The target was translation initiation factor 2 subunit beta, or a portion of it, with the sequence: MSEDYEKLLDRALEQVPKAVLESSRFQIPEAEVAIVGNRTILRNFRSIASALNREPEHLIKYLLRELGVAGNIEGTQAVFQGKFLNTAVDERIRRYVEEFVLCRECGKPDTRLERRERFYILRCEACGARASMRSV

The starting binder was a 116-residue nanobody: EVQLVESGGGQVETGGSLRLSCQASGSLSDLLLVAWFRQRPGKEREFVATIGISLGRKTYGSSVKGRFTISRDNAKSTVYLQMNSLKPEDTAVYYCYALQLRGESWGQGTQVTVSS

Folding the sequences together gives this model.
Amino acid sequence: MSEDYEKLLDRALEQVPKAVLESSRFQIPEAEVAIVGNRTILRNFRSIASALNREPEHLIKYLLRELGVAGNIEGTQAVFQGKFLNTAVDERIRRYVEEFVLCRECGKPDTRLERRERFYILRCEACGARASMRSV
Amino acid sequence: EVQLVESGGGQVETGGSLRLSCQASGSLSDLLLVAWFRQRPGKEREFVATIGISLGRKTYGSSVKGRFTISRDNAKSTVYLQMNSLKPEDTAVYYCYALQLRGESWGQGTQVTVSS
Repeated sequence: MSEDYEKLLDRALEQVPKAVLESSRFQIPEAEVAIVGNRTILRNFRSIASALNREPEHLIKYLLRELGVAGNIEGTQAVFQGKFLNTAVDERIRRYVEEFVLCRECGKPDTRLERRERFYILRCEACGARASMRSV
Repeated sequence: EVQLVESGGGQVETGGSLRLSCQASGSLSDLLLVAWFRQRPGKEREFVATIGISLGRKTYGSSVKGRFTISRDNAKSTVYLQMNSLKPEDTAVYYCYALQLRGESWGQGTQVTVSS
């Protein structure tokens, strides 16, 4: 079953761009935000990091810098010391994806961020491209 | 769901130019990336060009670099592909593609034919 199915599927997929099919697995949850006092709680922070295939520590550092506030990870959530709506958080997540997730050669999101001693390597699983990246 | 409508395809002589347009049904600011892909006769689909929406980074496939330019007009919710110095090898169906955090969309494609 699997081998015949795979061959039939492979023939059908040749009629659809490969980047599209790989991108169809790219489903990032909407930011679930609660504002409590002067703080913003991103309730599904770890789910977002997991869906991006990125370290929570890398993502939180970026979000704190881009939002211009202090904060930290608390369990499955991220806490920002400031008031932000889910649309503001989603906008920063879109920027993060463009900068650290999308391949700089082919644009596909099928990438890994590999840590080296003093920098990161963005490696595309779709086209094999590699790019050096500075830390957040 | 974002809808994408391509236009600007057609027939042109070698060395000529065409500009493709891709109009999105909503604001471009909600997208991660807009791209052009193409499928040449008998070939697999291939990447042509991308533009990232938030940072504006542009990338090009090696076979079109220097000849094709991707650009956008946010007021018209439109992305363009300017194709210059066209070759018979550029003959293909060109597809517009948009990526969002929670999905993707494709246009129906527009035929470009470059005659010798």

The site comprised a target helix bearing Arg94, Arg95, Val97, Glu98 and Glu99, the loop that follows it, and an N-terminal stretch around Phe26 and Ile28. The binder's CDR2 lay along Glu98, CDR1 met the helix and loop, and CDR3 reached the N-terminal stretch. Residues are numbered sequentially along each chain, not by an antibody scheme.

All structures and outcomes were computational predictions rather than laboratory measurements. Each variant was built from and compared with the best design so far, called the reference.

## Variant 1: Y97W

Binder Tyr97, in CDR3, packed against target Val20. The Y97W variant was predicted to bind far worse than the reference. No reliable binding pose emerged, so the cause was uncertain, although the larger indole ring may not have fitted where the phenol had.

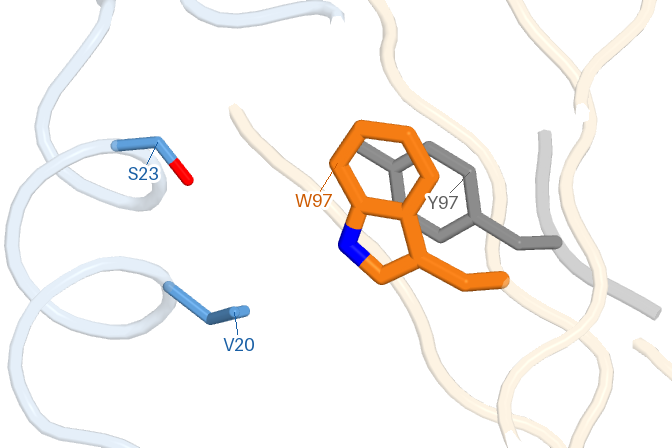
Y97W is shown with target Val20 and Ser23, with the old side chain gray, the new one orange and target residues blue. The close-ups each come from a single predicted structure, whose polar contacts are dashed; some don't hold up in repeat predictions, and the text doesn't count them.

## Variant 2: G52Y

Binder Gly52, in CDR2, only grazed target Glu98. In this binder, G52Y was predicted to reduce binding. The model could not place the variant with confidence. An aromatic ring here may have crowded the neighboring CDR2 backbone, which hydrogen-bonded to that glutamate.

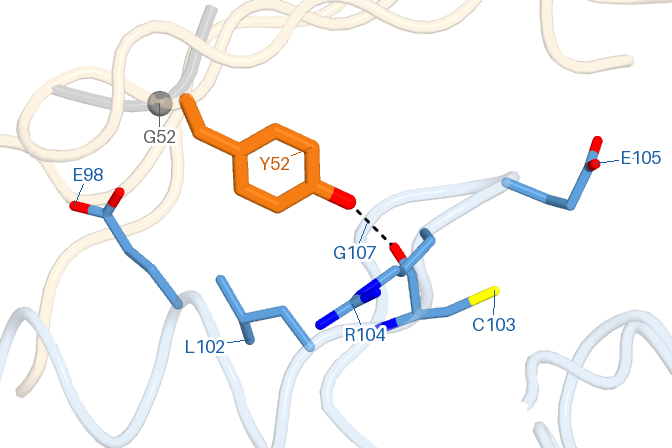
G52Y is shown with target Glu98, Leu102, Arg104 and nearby loop residues.

## Variant 3: L32W

Binder Leu32, in CDR1, rested against target Phe26, Arg94 and Val97. Predicted binding after L32W was far worse than that of the reference. No dependable pose was found. Tryptophan is hydrophobic like leucine, but was probably too bulky for the space among these residues.

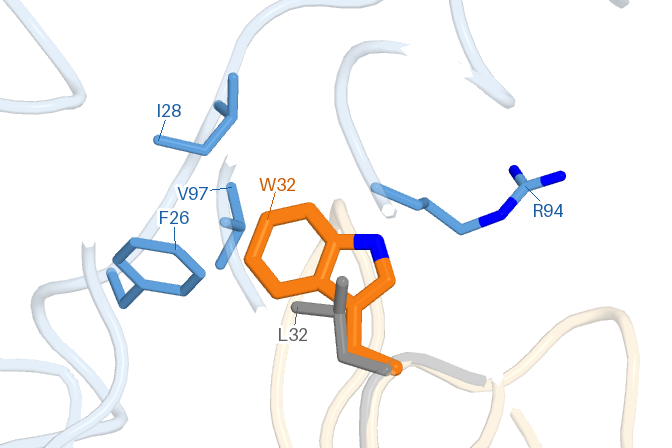
L32W, laid onto the earlier design's pose, is shown with target Phe26, Ile28, Arg94 and Val97.

## Variant 4: L32I

L32I exchanged the same leucine, lying against target Phe26, Arg94 and Val97, for its isomer. Taken on its own, the replacement appeared in the model to favor binding strongly, and the variant became the reference.

The pose shifted, and Ile32 packed against target Arg94, Val97 and Glu98. Binder Leu101 gained contact with target Asp90. Binder Arg102 traded its packing on target Glu30 and its hydrogen bond to the target's Ile28 backbone for a salt bridge with Glu30. Isoleucine branches closer to the backbone, which may have seated the binder better against the helix.

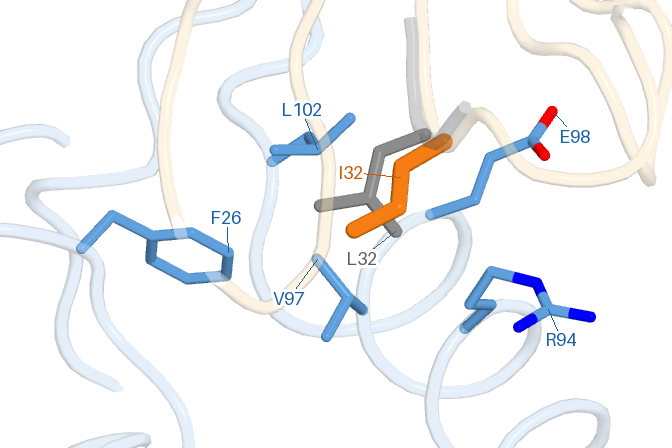
L32I is shown with target Phe26, Arg94, Val97, Glu98 and Leu102.

## Variant 5: Y97W

Y97W was tested on the Ile32 reference, in which binder Tyr97 had no steady target contact. After this replacement, the binder was expected to show a large loss in affinity.

Trp97 only brushed target Gly107, and the pose moved. Binder Ser29 and Thr59 gained contacts, but framework Phe37 lost target Lys108, and framework Phe47 lost target Glu105 and Cys106. The larger ring may have displaced the framework from the target loop.

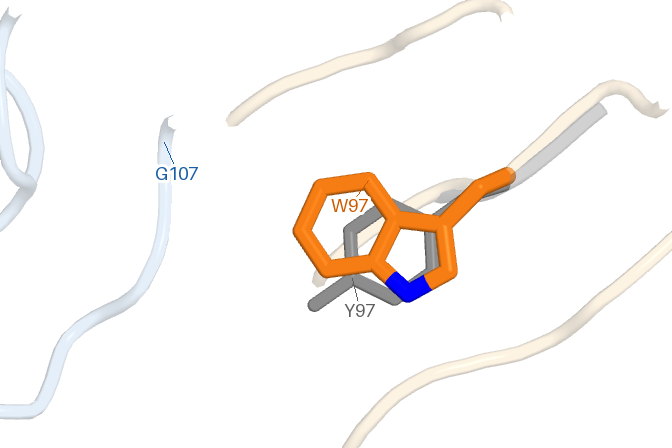
Y97W is shown with target Gly107.

## Variant 6: D30T, L55N and G56E

Binder Asp30, in CDR1, lightly touched target Arg94. In CDR2, Leu55 packed against target Glu98 and Glu99, and the backbones of Leu55 and Gly56 hydrogen-bonded to Glu98. The predicted effect of D30T, L55N and G56E together was detrimental.

Thr30 remained peripheral. Asn55 added a hydrogen bond to target Glu98 but lost Glu99, Glu56 made no steady contact, and binder Ser54 no longer packed on target Arg95. Reduced packing and an acid near the target's glutamates were plausible causes, but no replacement could be singled out.

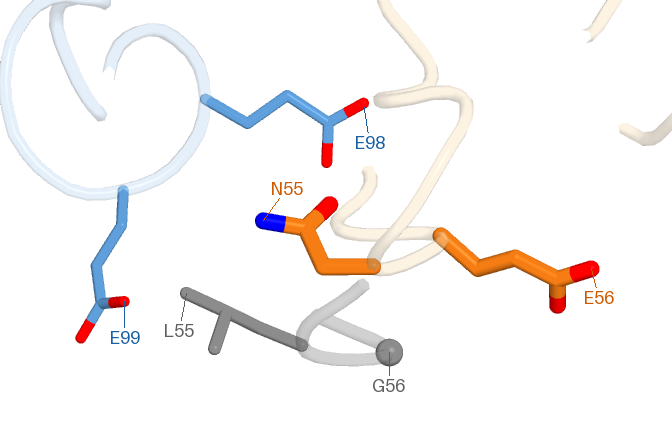
L55N and G56E are shown with target Glu98 and Glu99.

## Variant 7: R57I

Binder Arg57, in CDR2, packed against target Arg104 despite their like charges. The R57I variant was predicted to bind worse than the reference.

Ile57 formed a backbone hydrogen bond to target Glu98 but did not contact Arg104, and the salt bridge between binder Arg102 and target Glu30 disappeared. Arginine's packing, or its charge near the acidic helix, may have outweighed the repulsion.

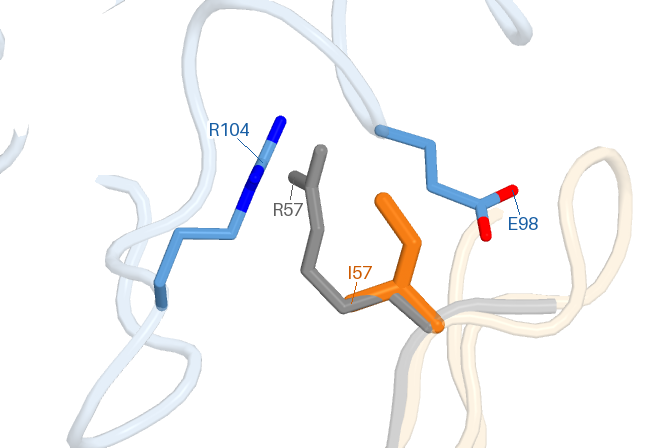
R57I is shown with target Glu98 and Arg104, with the old binder laid onto the new pose.

## Variant 8: G52K

G52K placed a long, positive side chain where binder Gly52 had just reached target Glu98. In this binder, it was predicted to reduce binding sharply.

Lys52 packed against target Glu98 and Leu102 without forming a salt bridge. Binder Ile53 lost its backbone hydrogen bond to Glu98, while Ser54 and Leu55 lost their packing on target Arg95 and Glu99, respectively. As with tyrosine, the added bulk probably kept CDR2 from lying close to the helix.

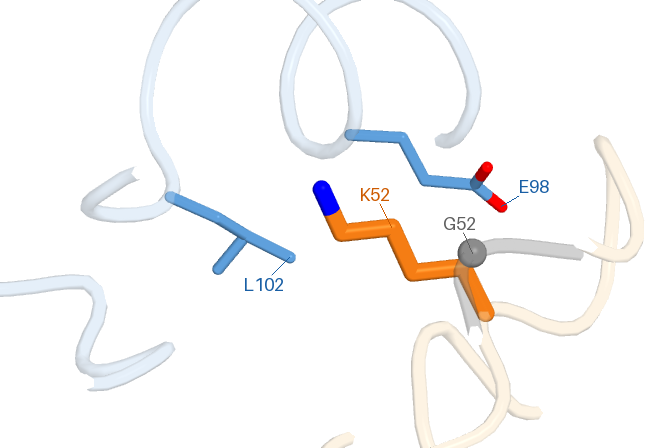
G52K is shown with target Glu98 and Leu102.

## Variant 9: D30G, K58I and R102K

Binder Asp30 grazed target Arg94, Lys58 in CDR2 had no steady target contact, and Arg102 in CDR3 formed a salt bridge with target Glu30. Predicted binding after D30G, K58I and R102K was better than that of the reference, and all three were carried forward.

Gly30 and Ile58 stayed as uninvolved as their predecessors, and Lys102 gave up the salt bridge, only brushing target Phe26 and Gln27. Binder Thr59 gained a hydrogen bond to the target's Arg104 backbone and packed against its Glu105. Closer engagement of that loop may have helped, but the gain could not be assigned to one replacement.

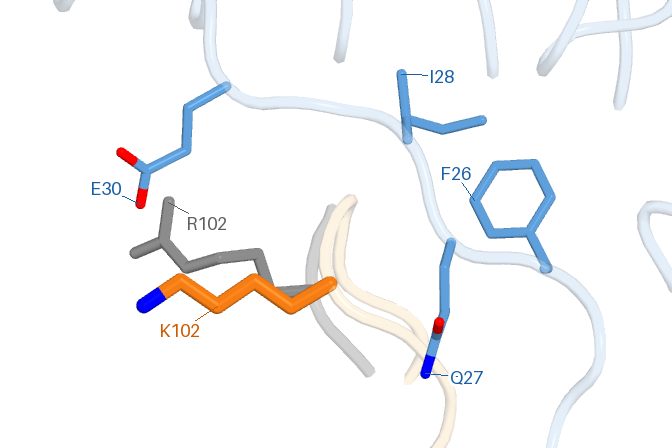
R102K is shown with target Phe26, Gln27, Ile28 and Glu30.

## Variant 10: G103Y

Binder Gly103, in CDR3, shared a backbone-to-backbone hydrogen bond with target Phe26. Taken on its own, G103Y appeared in the model to disfavor binding strongly.

Tyr103 made no steady target contact. Binder Leu99 also lost target Pro109, and binder Glu104 lost a salt bridge with target Lys108. Glycine may have allowed a CDR3 shape that a residue with a side chain could not easily adopt.

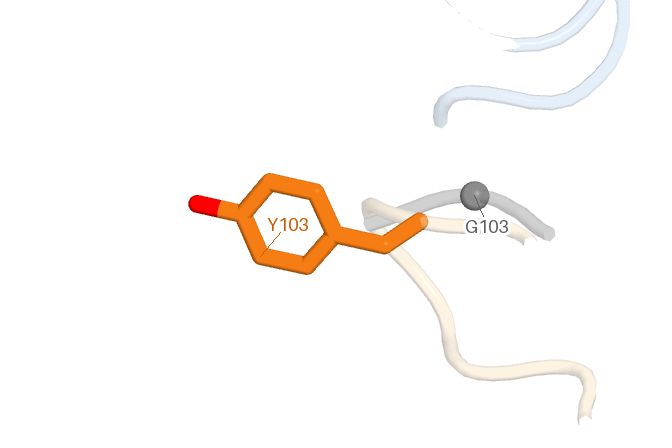
G103Y is shown with the old binder laid onto the new pose and no target residue close enough to be drawn.

## Variant 11: L101V

Binder Leu101, in CDR3, packed against target Ile28, Asp90, Ile93 and Arg94, and its backbone hydrogen-bonded to that of Ile28. After L101V, the binder was expected to show a large loss in affinity. The variant had no reliable pose. Valine was probably too short to span the space between the N-terminal stretch and the helix.

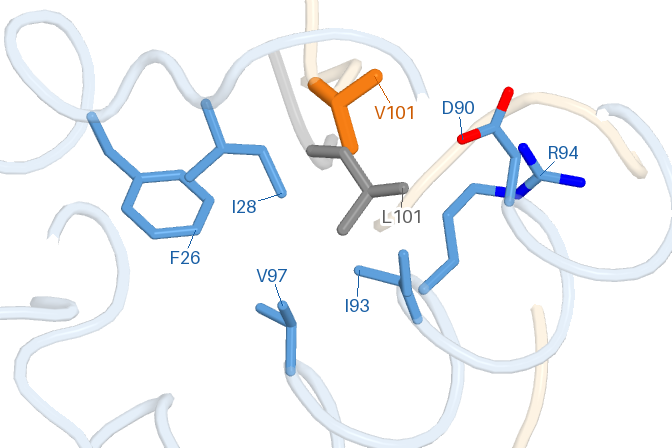
L101V is shown with target Phe26, Ile28, Asp90, Ile93, Arg94 and Val97.

## Variant 12: G103D

G103D put an acid in place of the binder glycine whose backbone paired with target Phe26. Its predicted effect on binding was strongly detrimental.

Asp103 only skimmed target Arg25 and Phe26. Binder Thr59 and Lys102 gained packing, but Leu33 lost target Gly107, Leu99 lost target Pro109, and Ile53 lost its hydrogen bond to target Glu98. Similar outcomes for two such different side chains suggested that glycine's size or flexibility mattered here.

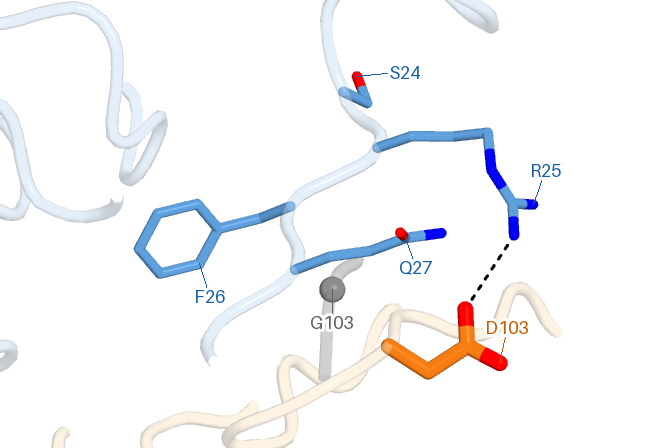
G103D is shown with target Ser24, Arg25, Phe26 and Gln27.

## Variant 13: L55E

Binder Leu55 lay against target Glu98 and Glu99 and hydrogen-bonded to Glu98 through its backbone. The L55E variant was predicted to bind far worse than the reference.

Glu55 kept the Glu98 contacts but brought its negative charge close to target Glu99, and binder Thr59 lost its packing on target Glu105. Repulsion probably compounded the loss of leucine's packing on Glu99, a contact also missing with asparagine.

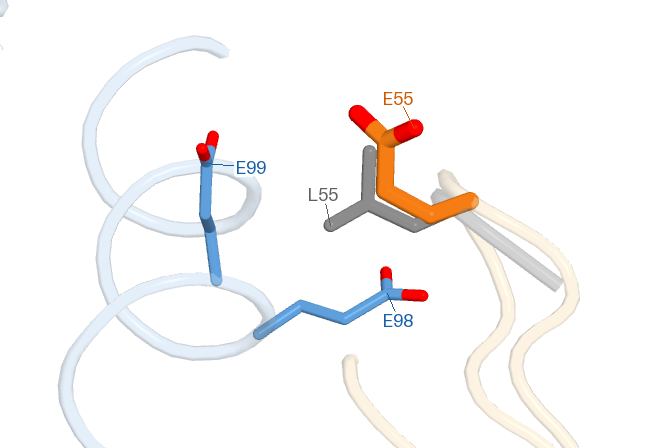
L55E is shown with target Glu98 and Glu99.

## Variant 14: L101R

L101R introduced a long, charged side chain where binder Leu101 contacted target Ile28, Asp90, Ile93 and Arg94. In this binder, it was predicted to reduce binding greatly. No convincing pose was obtained. Although target Asp90 offered an opposite charge, the two isoleucines and Arg94 probably made a poor setting for arginine.

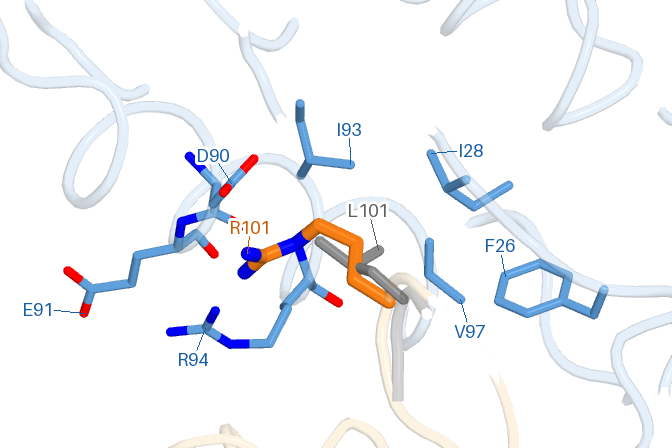
L101R, laid onto the earlier design's pose, is shown with target Ile28, Asp90, Ile93, Arg94 and their neighbors.

## Variant 15: G30Y

Binder Gly30 made only glancing contact with target Arg94. Predicted binding after G30Y was on par with that of the reference, which was retained.

Tyr30 was equally peripheral, although binder Ile32 gained packing on target Phe26. Aspartate, threonine, glycine and tyrosine had all merely grazed Arg94, suggesting that this position lay at the rim of the interface.

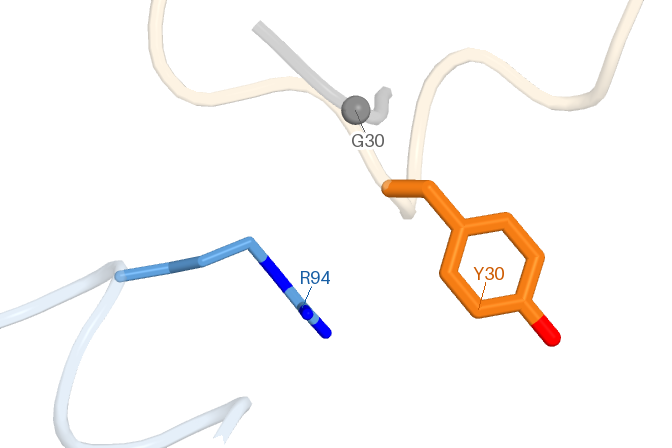
G30Y is shown with target Arg94.

## Variant 16: I53Y, L101W and G103Y

Binder Ile53, Leu101 and Gly103 made backbone hydrogen bonds to target Glu98, Ile28 and Phe26, respectively, and Leu101 also packed between Ile28 and the helix. Taken together, I53Y, L101W and G103Y appeared in the model to disfavor binding strongly.

The variant could not be placed reliably. G103Y alone had already caused a large predicted loss, so the contributions of the other two aromatic residues remained unknown.

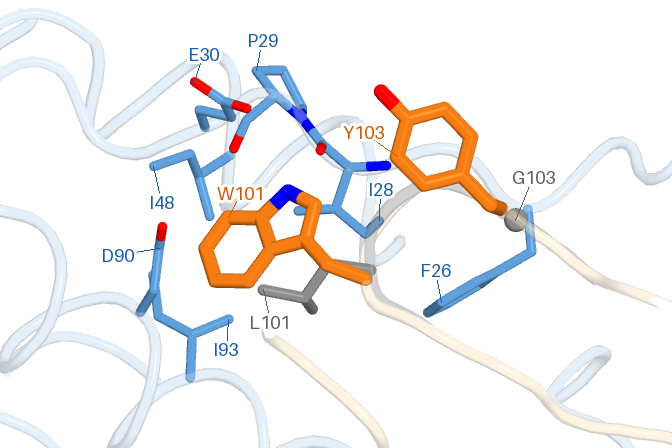
L101W and G103Y, laid onto the earlier design's pose, are shown with target Phe26, Ile28, Asp90, Ile93 and nearby residues.

## Variant 17: L33S

Binder Leu33, in CDR1, packed against target Leu102 and Gly107. After L33S, the binder was expected to show a gain in affinity, and the variant became the reference.

Ser33 only lightly touched target Leu102. Binder Ile32 gained packing on target Phe26, and Arg57 exchanged its packing on target Arg104 for a backbone hydrogen bond to target Glu98. Binder Gly103 lost its hydrogen bond to Phe26. The smaller side chain may have let the binder settle more comfortably, but the contacts did not clearly explain the gain.

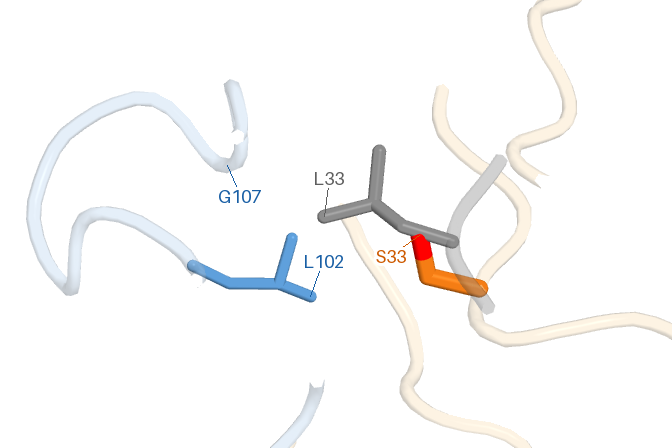
L33S is shown with target Leu102 and Gly107.

## Variant 18: L99K

Binder Leu99, in CDR3, packed against target Phe26 and Pro109. The predicted effect of L99K on binding was strongly detrimental.

Lys99 kept both contacts and added target Leu102. Elsewhere, binder Arg57, Lys102 and Gly103 regained or added contacts, while Phe37 lost target Lys108 and Arg57 lost its hydrogen bond to target Glu98. The cost of placing a charge among nonpolar residues probably outweighed the added contacts.

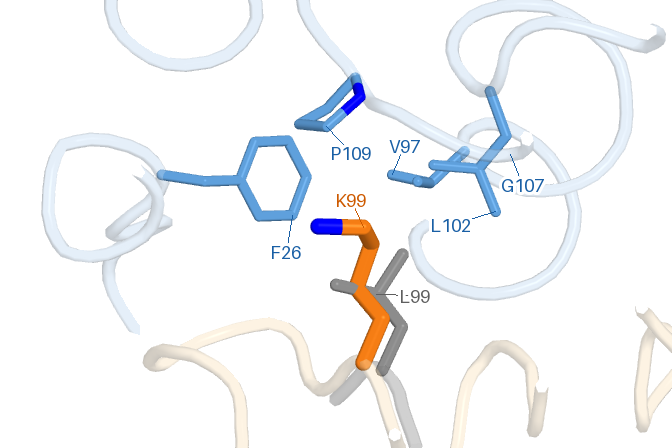
L99K is shown with target Phe26, Val97, Leu102, Gly107 and Pro109.

## The final design and the target's preferences

The best design was variant 17, carrying D30G, L32I, L33S, K58I and R102K. It was predicted to bind far better than the starting nanobody, with a confidently modelled interface.

Its sequence was: EVQLVESGGGQVETGGSLRLSCQASGSLSGLISVAWFRQRPGKEREFVATIGISLGRITYGSSVKGRFTISRDNAKSTVYLQMNSLKPEDTAVYYCYALQLKGESWGQGTQVTVSS

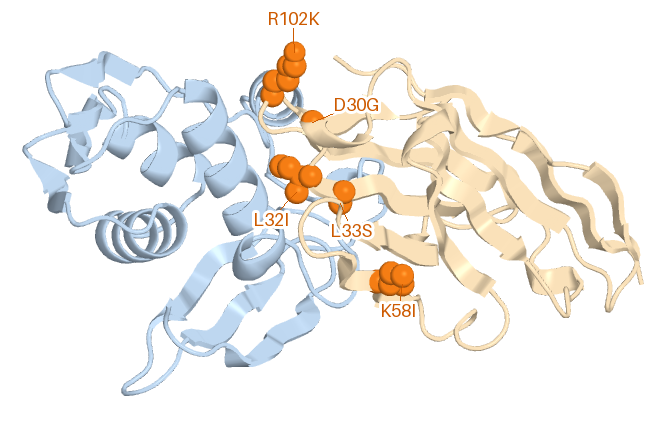
The final complex is shown with the target pale blue, the binder pale orange and the side chains that differ from the start as orange spheres.

The predictions favored medium-sized aliphatic side chains at the main packing positions. Binder Ile32 lay against target Phe26, Arg94, Val97 and Glu98, Leu99 against target Phe26 and Pro109, and Leu101 between target Ile28 and the helix. Shape mattered as well as hydrophobicity: isoleucine outperformed leucine at position 32, and valine did not substitute for leucine at 101.

Target Glu98 anchored CDR2 through hydrogen bonds to the backbone of binder residues 53 to 57. Here the predictions favored glycine at 52, leucine at 55 and arginine over isoleucine at 57. Binder Phe37, Phe47, Thr59 and Tyr97 covered the target loop at Glu105, Cys106 and Lys108. Serine was preferred to leucine at binder position 33 and glycine was preferred at 103, while position 30 accepted glycine or tyrosine alike.

The predictions disfavored tryptophan at binder positions 32 and 97, bulky residues at 52, tyrosine or aspartate at 103, positive charges at 99 and 101, and an acid at 55 beside the target's glutamates.